# Designing a minibinder against a translation initiation inhibitor

Target, a translation initiation inhibitor or possibly one domain of it: MPDYRNDPTLPAPAFPGSHLVLDDDYVFASGLTAADIQGGETVIGDVSEETRWIMRQLQRLLEAADCRLDDVVRVDVHLVDLDEISDMDAAYAEFFTKDHYPARTCTESSKLYGDSRVEITLVARRSA

Starting binder, a 91-residue minibinder: MEAHLARLRPEERPLVVFLMRAINGVAYVMKKAMRRAGAEEPLAEIDEIKRENFERMEEAEDLEEGLRIMRRSLERLLEAYERFEREYGGR

Here is the predicted structure of the unmutated complex.
């Protein structure tokens, strides 16, 4: 049976979802926006800072599941304006090893939670 | 920013959050025009102004200081945009 987890340091999800769902092989993280993170409202509208806040929080979520960002195999990024992809990518790249980036899709969405400019979700492979 | 907000009275916090979001929105609109013009140096300048604003706000002791920092940041954004318009305007 999958393990459904919420991080006690985050607000409860504002919608029916879990922060993480774990099975035998993978960790599935819900999409996060800066609006989901304590204090993140101060960076809303800044795609680079939103990305950094989200990636730090995803890293913390993965660590609670005994995973690291190096274990991430899939990322989906949603932007409200694809013209900002370069700014997002520069911040995003700070969290990964060059030449070991996960598989990724980046798409445009007309609106994201809390007026965020970016939302990121990921899947990590569990060890052993 | 969390440290600054913690130093404020609860009733003061919404204004600071709102103004930080407004600064980000102004910068977004400016950068959209700059990207259209291929203006890399102005884009980097906007990013620097935002980063410095966030750093200084983290250290602000009270509402008055925070408002001064944000006012100066908006002035810098407007000045940068005026320079961009003079150099790239009409293109």
């Amino acid at each position: 049976m999958p393990d459904y987890r919420n991080d006690p340091t985050l607000p409860a999800p504002a919608f029916p979802g879990s922060h993480l769902v774990l099975d035998d092989d993978y960790v599935f993280a819900s999409g996060l926006t800066a609006a989901d993170i304590q204090g993140g409202e101060t960076v809303i509208g800044d795609v680079s800072e939103e990305t950094r806040w989200i990636m730090r929080q995803l890293q913390r979520l993965l660590e609670a599941a005994d995973c690291r960002l190096d274990d991430v195999v899939r990322v989906d990024v949603h932007l409200v304006d694809l013209d900002e992809i370069s700014d997002m990518d520069a911040a995003y790249a700070e969290f990964f090893t060059k030449d070991h980036y996960p598989a990724r899709t980046c798409t445009e969405s007309s609106k994201l939670y809390g007026d965020s400019r970016v939302e990121i979700t990921l899947v990590a492979r569990r060890s052993a | 920013m969390e440290a600054h907000l913690a130093r404020l009275r609860p009733e003061e916090r919404p204004l600071v959050v709102f103004l930080m979001r407004a600064i980000n929105g102004v910068a977004y609109v400016m950068k959209k025009a700059m990207r259209r013009a291929g203006a890399e140096e102005p884009l980097a300048e906007i990013d620097e102004i935002k980063r410095e604003n966030f750093e200084r706000m983290e250290e602000a002791e009270d509402l008055e200081e925070g408002l001064r920092i944000m006012r100066r940041s908006l002035e810098r954004l407007l000045e940068a945009y005026e320079r961009f318009e003079r150099e790239y305007g009409g293109r």

The site on the target is rich in acidic residues. One part runs from Gln38 to Arg56 and includes the Ile44–Asp46 loop. Another holds Asp81, Asp83, Glu84, Asp87 and Glu94, and a further loop supplies Asp115 and Arg117. The starting binder meets the site mainly with helices 2 and 3. Every structure and binding effect described here is a computer prediction, with nothing measured.

## The binder's N-terminus and the target's Asp87

Q: How does the starting design fare with E2R, in its N-terminal loop?

A: It comes out ahead in the prediction. Binder Glu2 only grazes target Gln38 and Gly39, whereas Arg2 rests against Gln38. Binder Leu5 and Met20 also settle onto target Thr42 as Met1 leaves it. Shedding a negative charge near an acidic surface plausibly helps. This candidate becomes the running best.

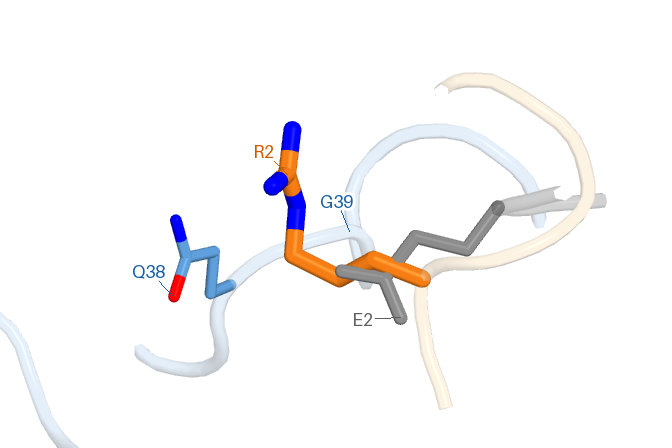
E2R beside target Gln38 and Gly39, with the old side chain in gray, the new one in orange and target residues in blue. Here and below, any dashes link polar atoms that lie close in one sampled model; the description keeps to bonds found in a majority of the models.

Q: What does D47N, in helix 3, do to the running best?

A: The prediction puts this candidate ahead, and the change is kept. Binder Asp47 sits close to target Asp87, one negative charge beside another. Asn47 is similar in size but neutral, and hydrogen-bonds to Asp87, so a likely repulsion becomes an attraction. Binder Arg51 also gains a salt bridge to target Glu94.

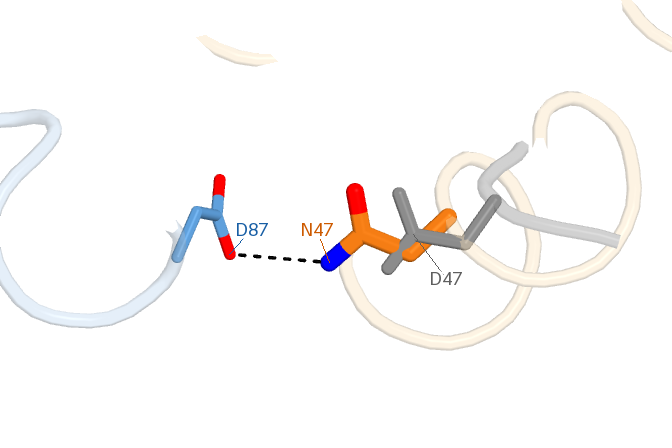
D47N with target Asp87.

Q: What about N47E at the same position?

A: It comes out far behind in the prediction, so Asn47 stays. Binder Glu47 hydrogen-bonds to target Ser48, but brings a negative charge close to both Asp46 and Asp87. Binder Arg51 loses its bridge to target Glu94, and Phe54 its packing on target Asp46. With both acids trailing asparagine, charge repulsion is the likely explanation.

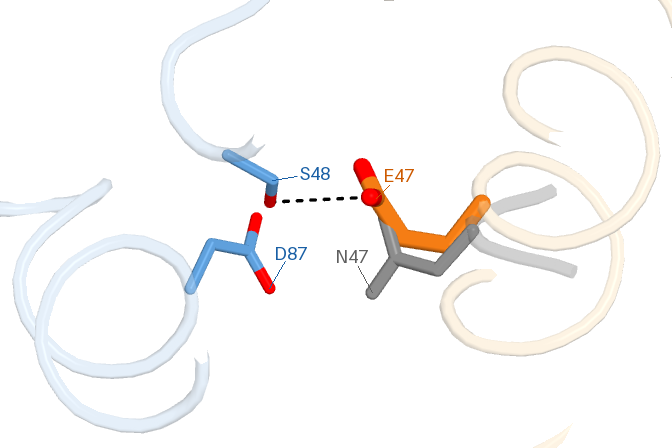
N47E with target Ser48 and Asp87.

## Helix 2 and its neighbouring helices

Q: How do V17M, N24Q and R35F, all in helix 2, fare together?

A: The candidate falls far behind in the prediction and is dropped. No reliable bound arrangement emerges, so only the old contacts can be read. Binder Val17 lies against target Glu41, Asn24 hydrogen-bonds to the backbone of target Thr42 and Ile44, and Arg35 bonds to the backbone of target Asp83 and pairs with Asp87. Glutamine may be too long for the backbone bonds, and phenylalanine cannot form a salt bridge, but the blame cannot be assigned to one change.

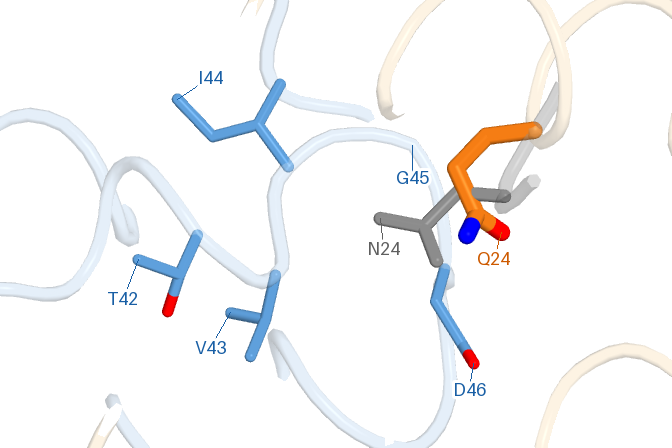
N24Q with target Thr42 through Asp46.

Q: What follows from Y81F, in helix 4?

A: This one comes out ahead in the prediction and is carried forward. Neither tyrosine nor phenylalanine at binder position 81 keeps contact with the target. Elsewhere, binder His4 gains packing and a hydrogen bond with target Thr42. Removing the hydroxyl may adjust how the binder's helices sit together, though the contacts do not establish this.

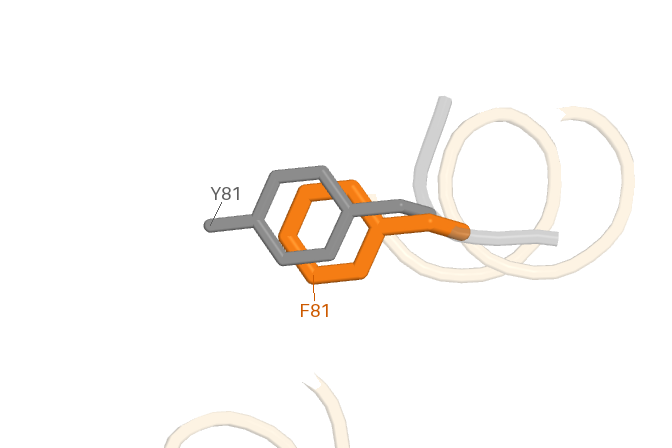
Y81F, with no target residue near enough to draw.

Q: Where do K50M, E55R and E58D, all in helix 3, leave the design?

A: Together they come out ahead in the prediction, and all three join the running best. Binder Lys50 gives up a salt bridge to target Asp46, which Met50 only brushes. Positions 55 and 58 make no lasting target contact before or after. Binder Arg2 gains packing on target Trp53, while His4 lets go of target Thr42. The bridge is evidently dispensable in this combination, but no single change can take the credit.

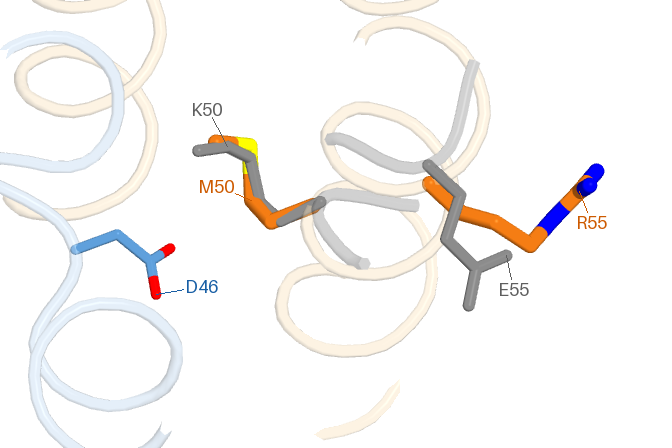
K50M and E55R with target Asp46.

Q: Does V26I, in helix 2, make a difference?

A: The candidate comes out about level in the prediction, and Val26 stays. Neither side chain engages the target, and the extra carbon seems to be tolerated. Binder Arg2 loses its packing on target Trp53 at no evident cost.

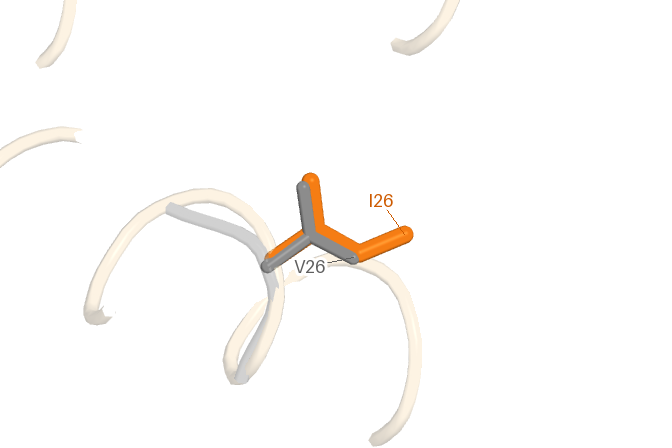
V26I, with no target residue within drawing range.

Q: What is the effect of M50H, in helix 3?

A: It lands far behind in the prediction and is discarded. Where binder Met50 hardly reaches target Asp46, His50 packs against it and forms a hydrogen bond. These contacts do not explain the result. A rigid, polar ring may fit here less easily than a flexible chain, and an added hydrogen bond is no guarantee of a better design.

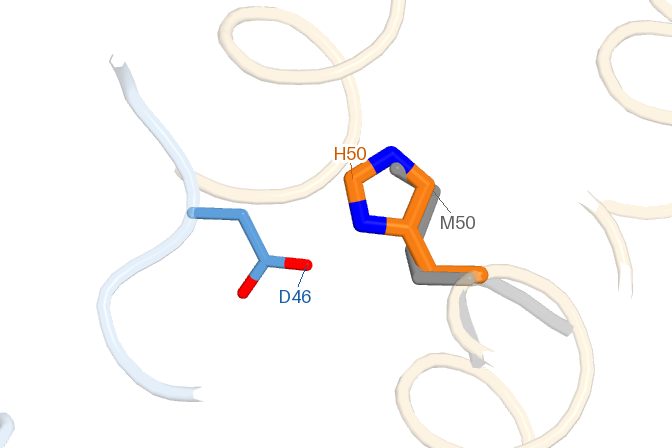
M50H with target Asp46.

## Around the target's Glu41 and along helix 3

Q: How does the running best respond to H4I in helix 1, with V17L and R21K in helix 2?

A: The candidate comes out behind in the prediction and is not kept. Binder Ile4 loses the faint touch of His4 on target Thr42, while Leu17 adds Thr42 to its contact with Glu41. Binder Arg21 lies against target Glu41 and Ile44 and forms a salt bridge with Asp115; Lys21 only skims the first two and lacks the bridge. Binder Asn24 also slips off target Asp46. Losing arginine's reach and broad charged tip is a plausible cause, though it is not tested alone.

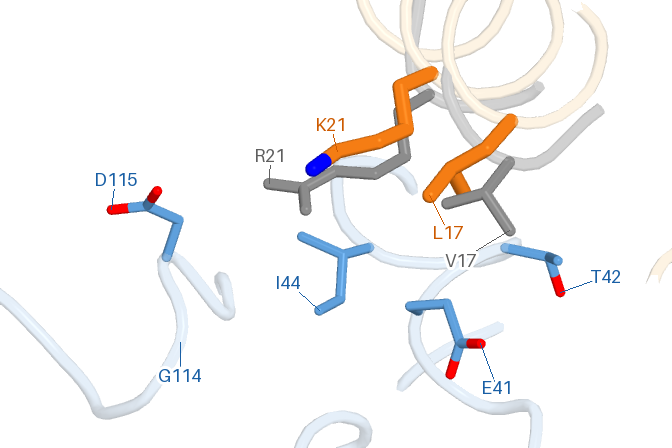
R21K and V17L with target Glu41, Thr42, Ile44, Gly114 and Asp115.

Q: What happens with R35E in helix 2, plus L43N and F54Y in helix 3?

A: The prediction places the trio far behind, so none is retained. Binder Glu35 loses all of Arg35's contacts with target Asp83, Glu84 and Asp87. Binder Asn43 hydrogen-bonds to target Asp87, which Leu43 scarcely meets, and Tyr54 packs on target Val43, Asp46 and Glu49 just as Phe54 does. New salt bridges from binder Lys32 to target Asp81 and Asp83 do not rescue the candidate. Charge reversal beside an acidic cluster is the leading suspect among the three.

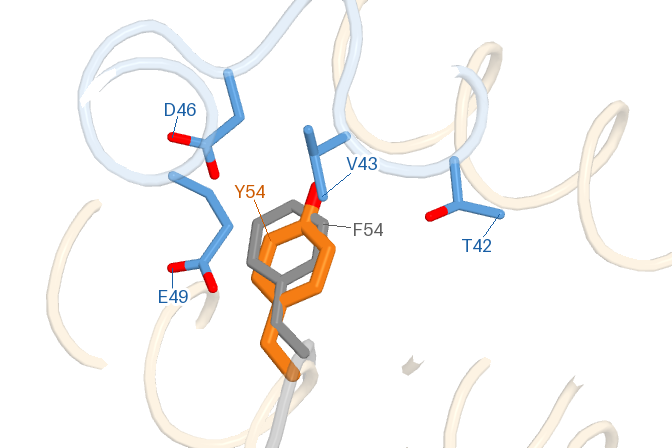
F54Y with target Thr42, Val43, Asp46 and Glu49.

Q: What does the charge reversal E48R, in helix 3, bring?

A: It comes out roughly even in the prediction and is left out. Neither residue at binder position 48 holds a target contact, which suggests that added positive charge is not useful everywhere, even against an acidic site.

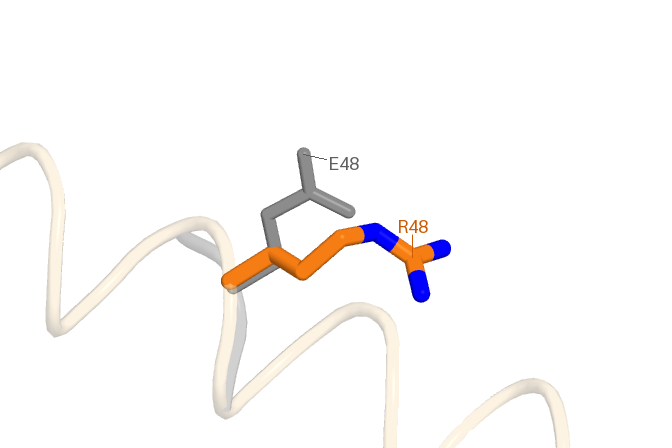
E48R, with no target residue close enough to show.

Q: And N53Q, further along helix 3?

A: The prediction is essentially unchanged, and the running best keeps Asn53. Neither amide has a steady partner on the target, so the extra length probably has little to act on.

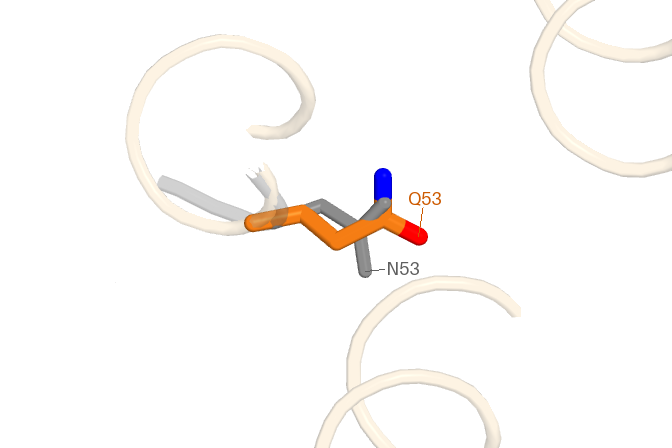
N53Q, with no target residue near enough to appear.

## The target's Thr42 region and the Asp87 side

Q: What does R2E, restoring the starting residue, do in the present design?

A: It comes out behind in the prediction, so Arg2 remains. Binder Arg2 lies against target Gly39 and Trp53, while Glu2 makes only glancing contact with Gln38 and Trp53. Binder Met1 returns to target Thr42. Glutamate now trails arginine in two backgrounds, consistent with negative charge being unwelcome here.

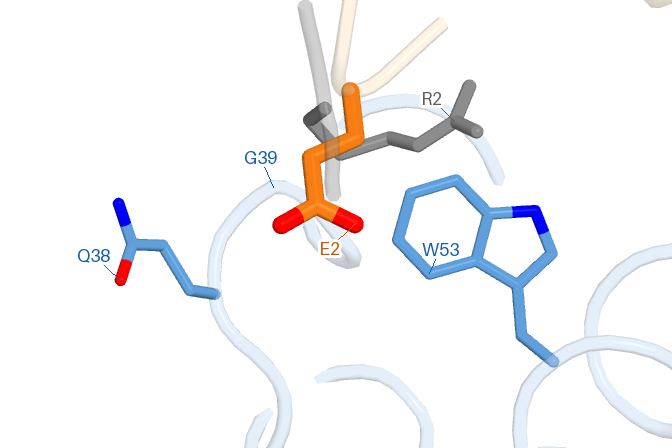
R2E with target Gln38, Gly39 and Trp53.

Q: How does L5F in helix 1 fare alongside Y28F and K31E in helix 2?

A: The candidate comes out far behind in the prediction and is set aside. The complex cannot be modelled with confidence. In the running best, binder Leu5 rests on target Thr42, Tyr28 hydrogen-bonds to target Asp81, and Lys31 pairs with target Asp87. The changes enlarge the first, remove the second's hydroxyl and reverse the third's charge. Any or all could contribute.

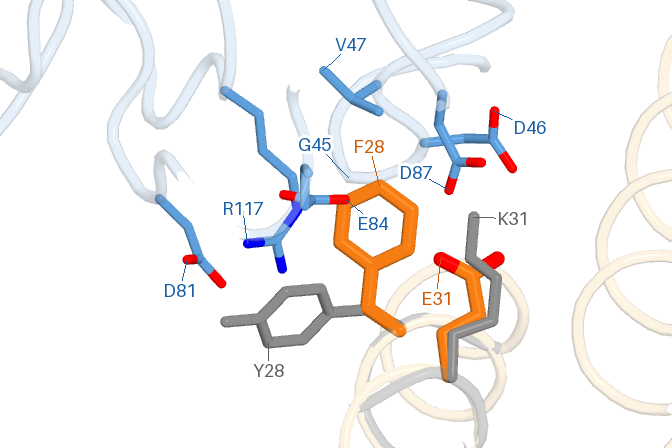
Y28F and K31E laid onto the earlier design's pose, with target Gly45, Asp46, Val47, Asp81, Glu84, Asp87 and Arg117.

Q: What comes of R2S, L5I and V17M, spread from the N-terminal loop to helix 2?

A: In the prediction they come out behind, and the running best stands. Binder Ser2 keeps target Gly39 but loses Trp53. Ile5 and Met17 preserve the packing on target Thr42 and Glu41, respectively. Although unchanged, binder Arg21 loses its salt bridge to target Asp115. That loss may matter, but it cannot be traced to one change.

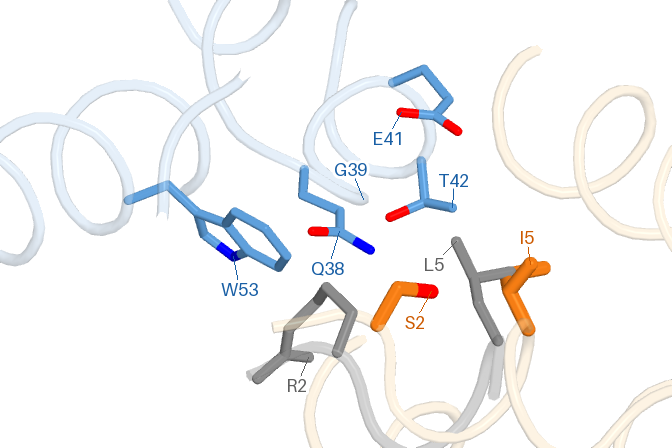
R2S and L5I with target Gln38, Gly39, Glu41, Thr42 and Trp53.

Q: What is the result of N24E and K31T in helix 2, with R51E in helix 3?

A: This candidate ends up far behind in the prediction and is not adopted. No trustworthy bound structure results. Binder Asn24 sits against target Gly45 and Asp46 and bonds to the nearby backbone, while Lys31 and Arg51 pair with target Asp87 and Glu94. Glu51 might ease the like-charge approach to target Arg52, but the set removes two positive charges and adds two negative ones, probably a poor match for this site.

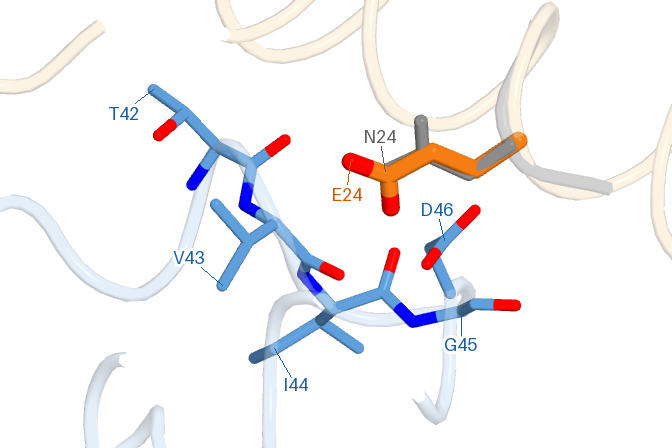
N24E laid onto the earlier design's pose, with target Thr42 through Asp46.

Q: How does M20H, in helix 2, compare?

A: It comes out far behind in the prediction, and Met20 is retained. Binder Met20 packs against target Thr42, whereas His20 is barely in contact, and binder Met1 moves onto that threonine. A flexible, nonpolar chain likely fills this space better than a polar ring.

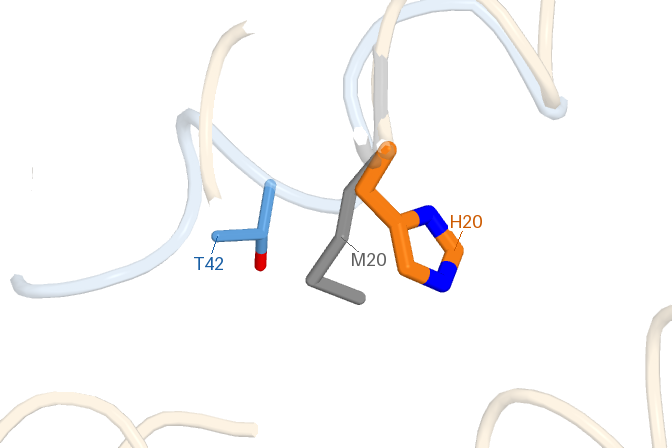
M20H with target Thr42.

Q: What does R2T do in the N-terminal loop?

A: It finishes about level in the prediction, and Arg2 stays. Binder Thr2 only brushes target Gln38, Gly39 and Trp53, giving up arginine's closer packing. Since a small neutral residue does about as well, arginine's advantage over glutamate may lie mostly in not being acidic.

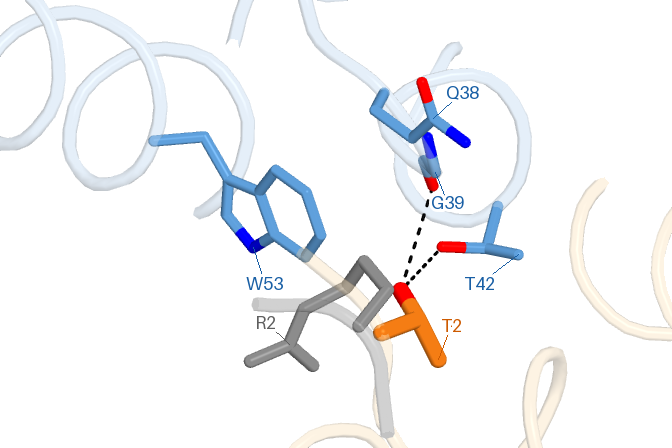
R2T with target Gln38, Gly39, Thr42 and Trp53.

Q: How does L43F, in helix 3, fare?

A: The prediction has it neither ahead nor behind, so Leu43 is kept. Binder Phe43 packs on target Asp87, which leucine hardly reaches, but binder Arg35 loses its bridge to Asp87 and its packing on target Glu84. The gain and the losses may cancel.

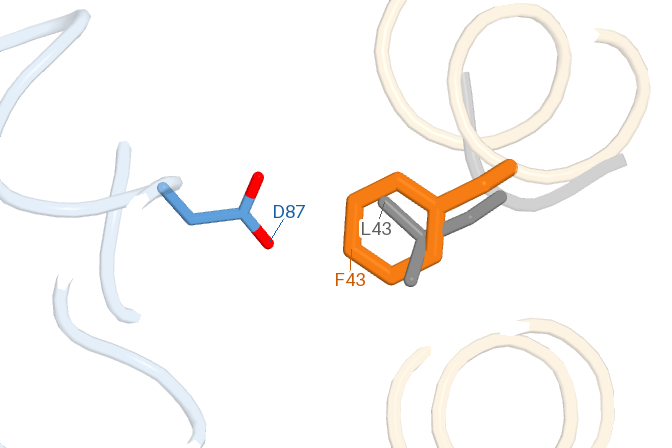
L43F with target Asp87.

## The interface as a whole

The overall best design carries E2R, D47N, K50M, E55R, E58D and Y81F. It comes out far ahead of the start in the prediction, with a confidently modelled interface.

Its sequence: MRAHLARLRPEERPLVVFLMRAINGVAYVMKKAMRRAGAEEPLAEINEIMRENFRRMDEAEDLEEGLRIMRRSLERLLEAFERFEREYGGR

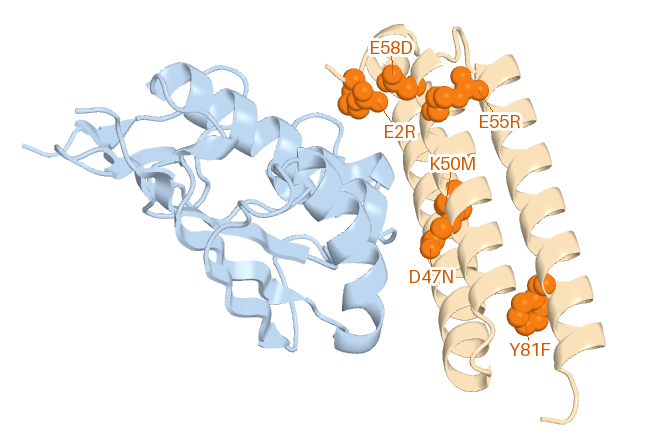
The whole final complex, with the target in pale blue, the binder in pale orange and side chains that differ from the start as orange spheres.

Facing the target's Asp87, the predictions favor a neutral hydrogen-bond donor, asparagine, at binder position 47. Around target Thr42 they favor nonpolar packing, most clearly from binder Met20, with Leu5 alongside and Val17 on target Glu41. Binder position 2 does well with arginine or threonine, and position 81 with phenylalanine, despite lying away from the target.

The favored designs also keep long, positive side chains opposite target acids: Arg21 at Asp115, Lys31 and Arg35 at Asp87, and Arg51 at Glu94. Binder Asn24 holds the backbone of target Thr42 and Ile44, Tyr28 offers a hydroxyl to target Asp81, and Phe54 lays its ring on target Val43, Asp46 and Glu49. These residues are changed only in groups, so their individual importance is inferred.

The predictions argue against acids at binder positions 2 and 47 and histidine at 20 or 50, and, less directly, against acids at 24, 31, 35 and 51. Overall, they favor snug packing around the target's Thr42 and positive or neutral donors placed where they can reach its acidic side chains.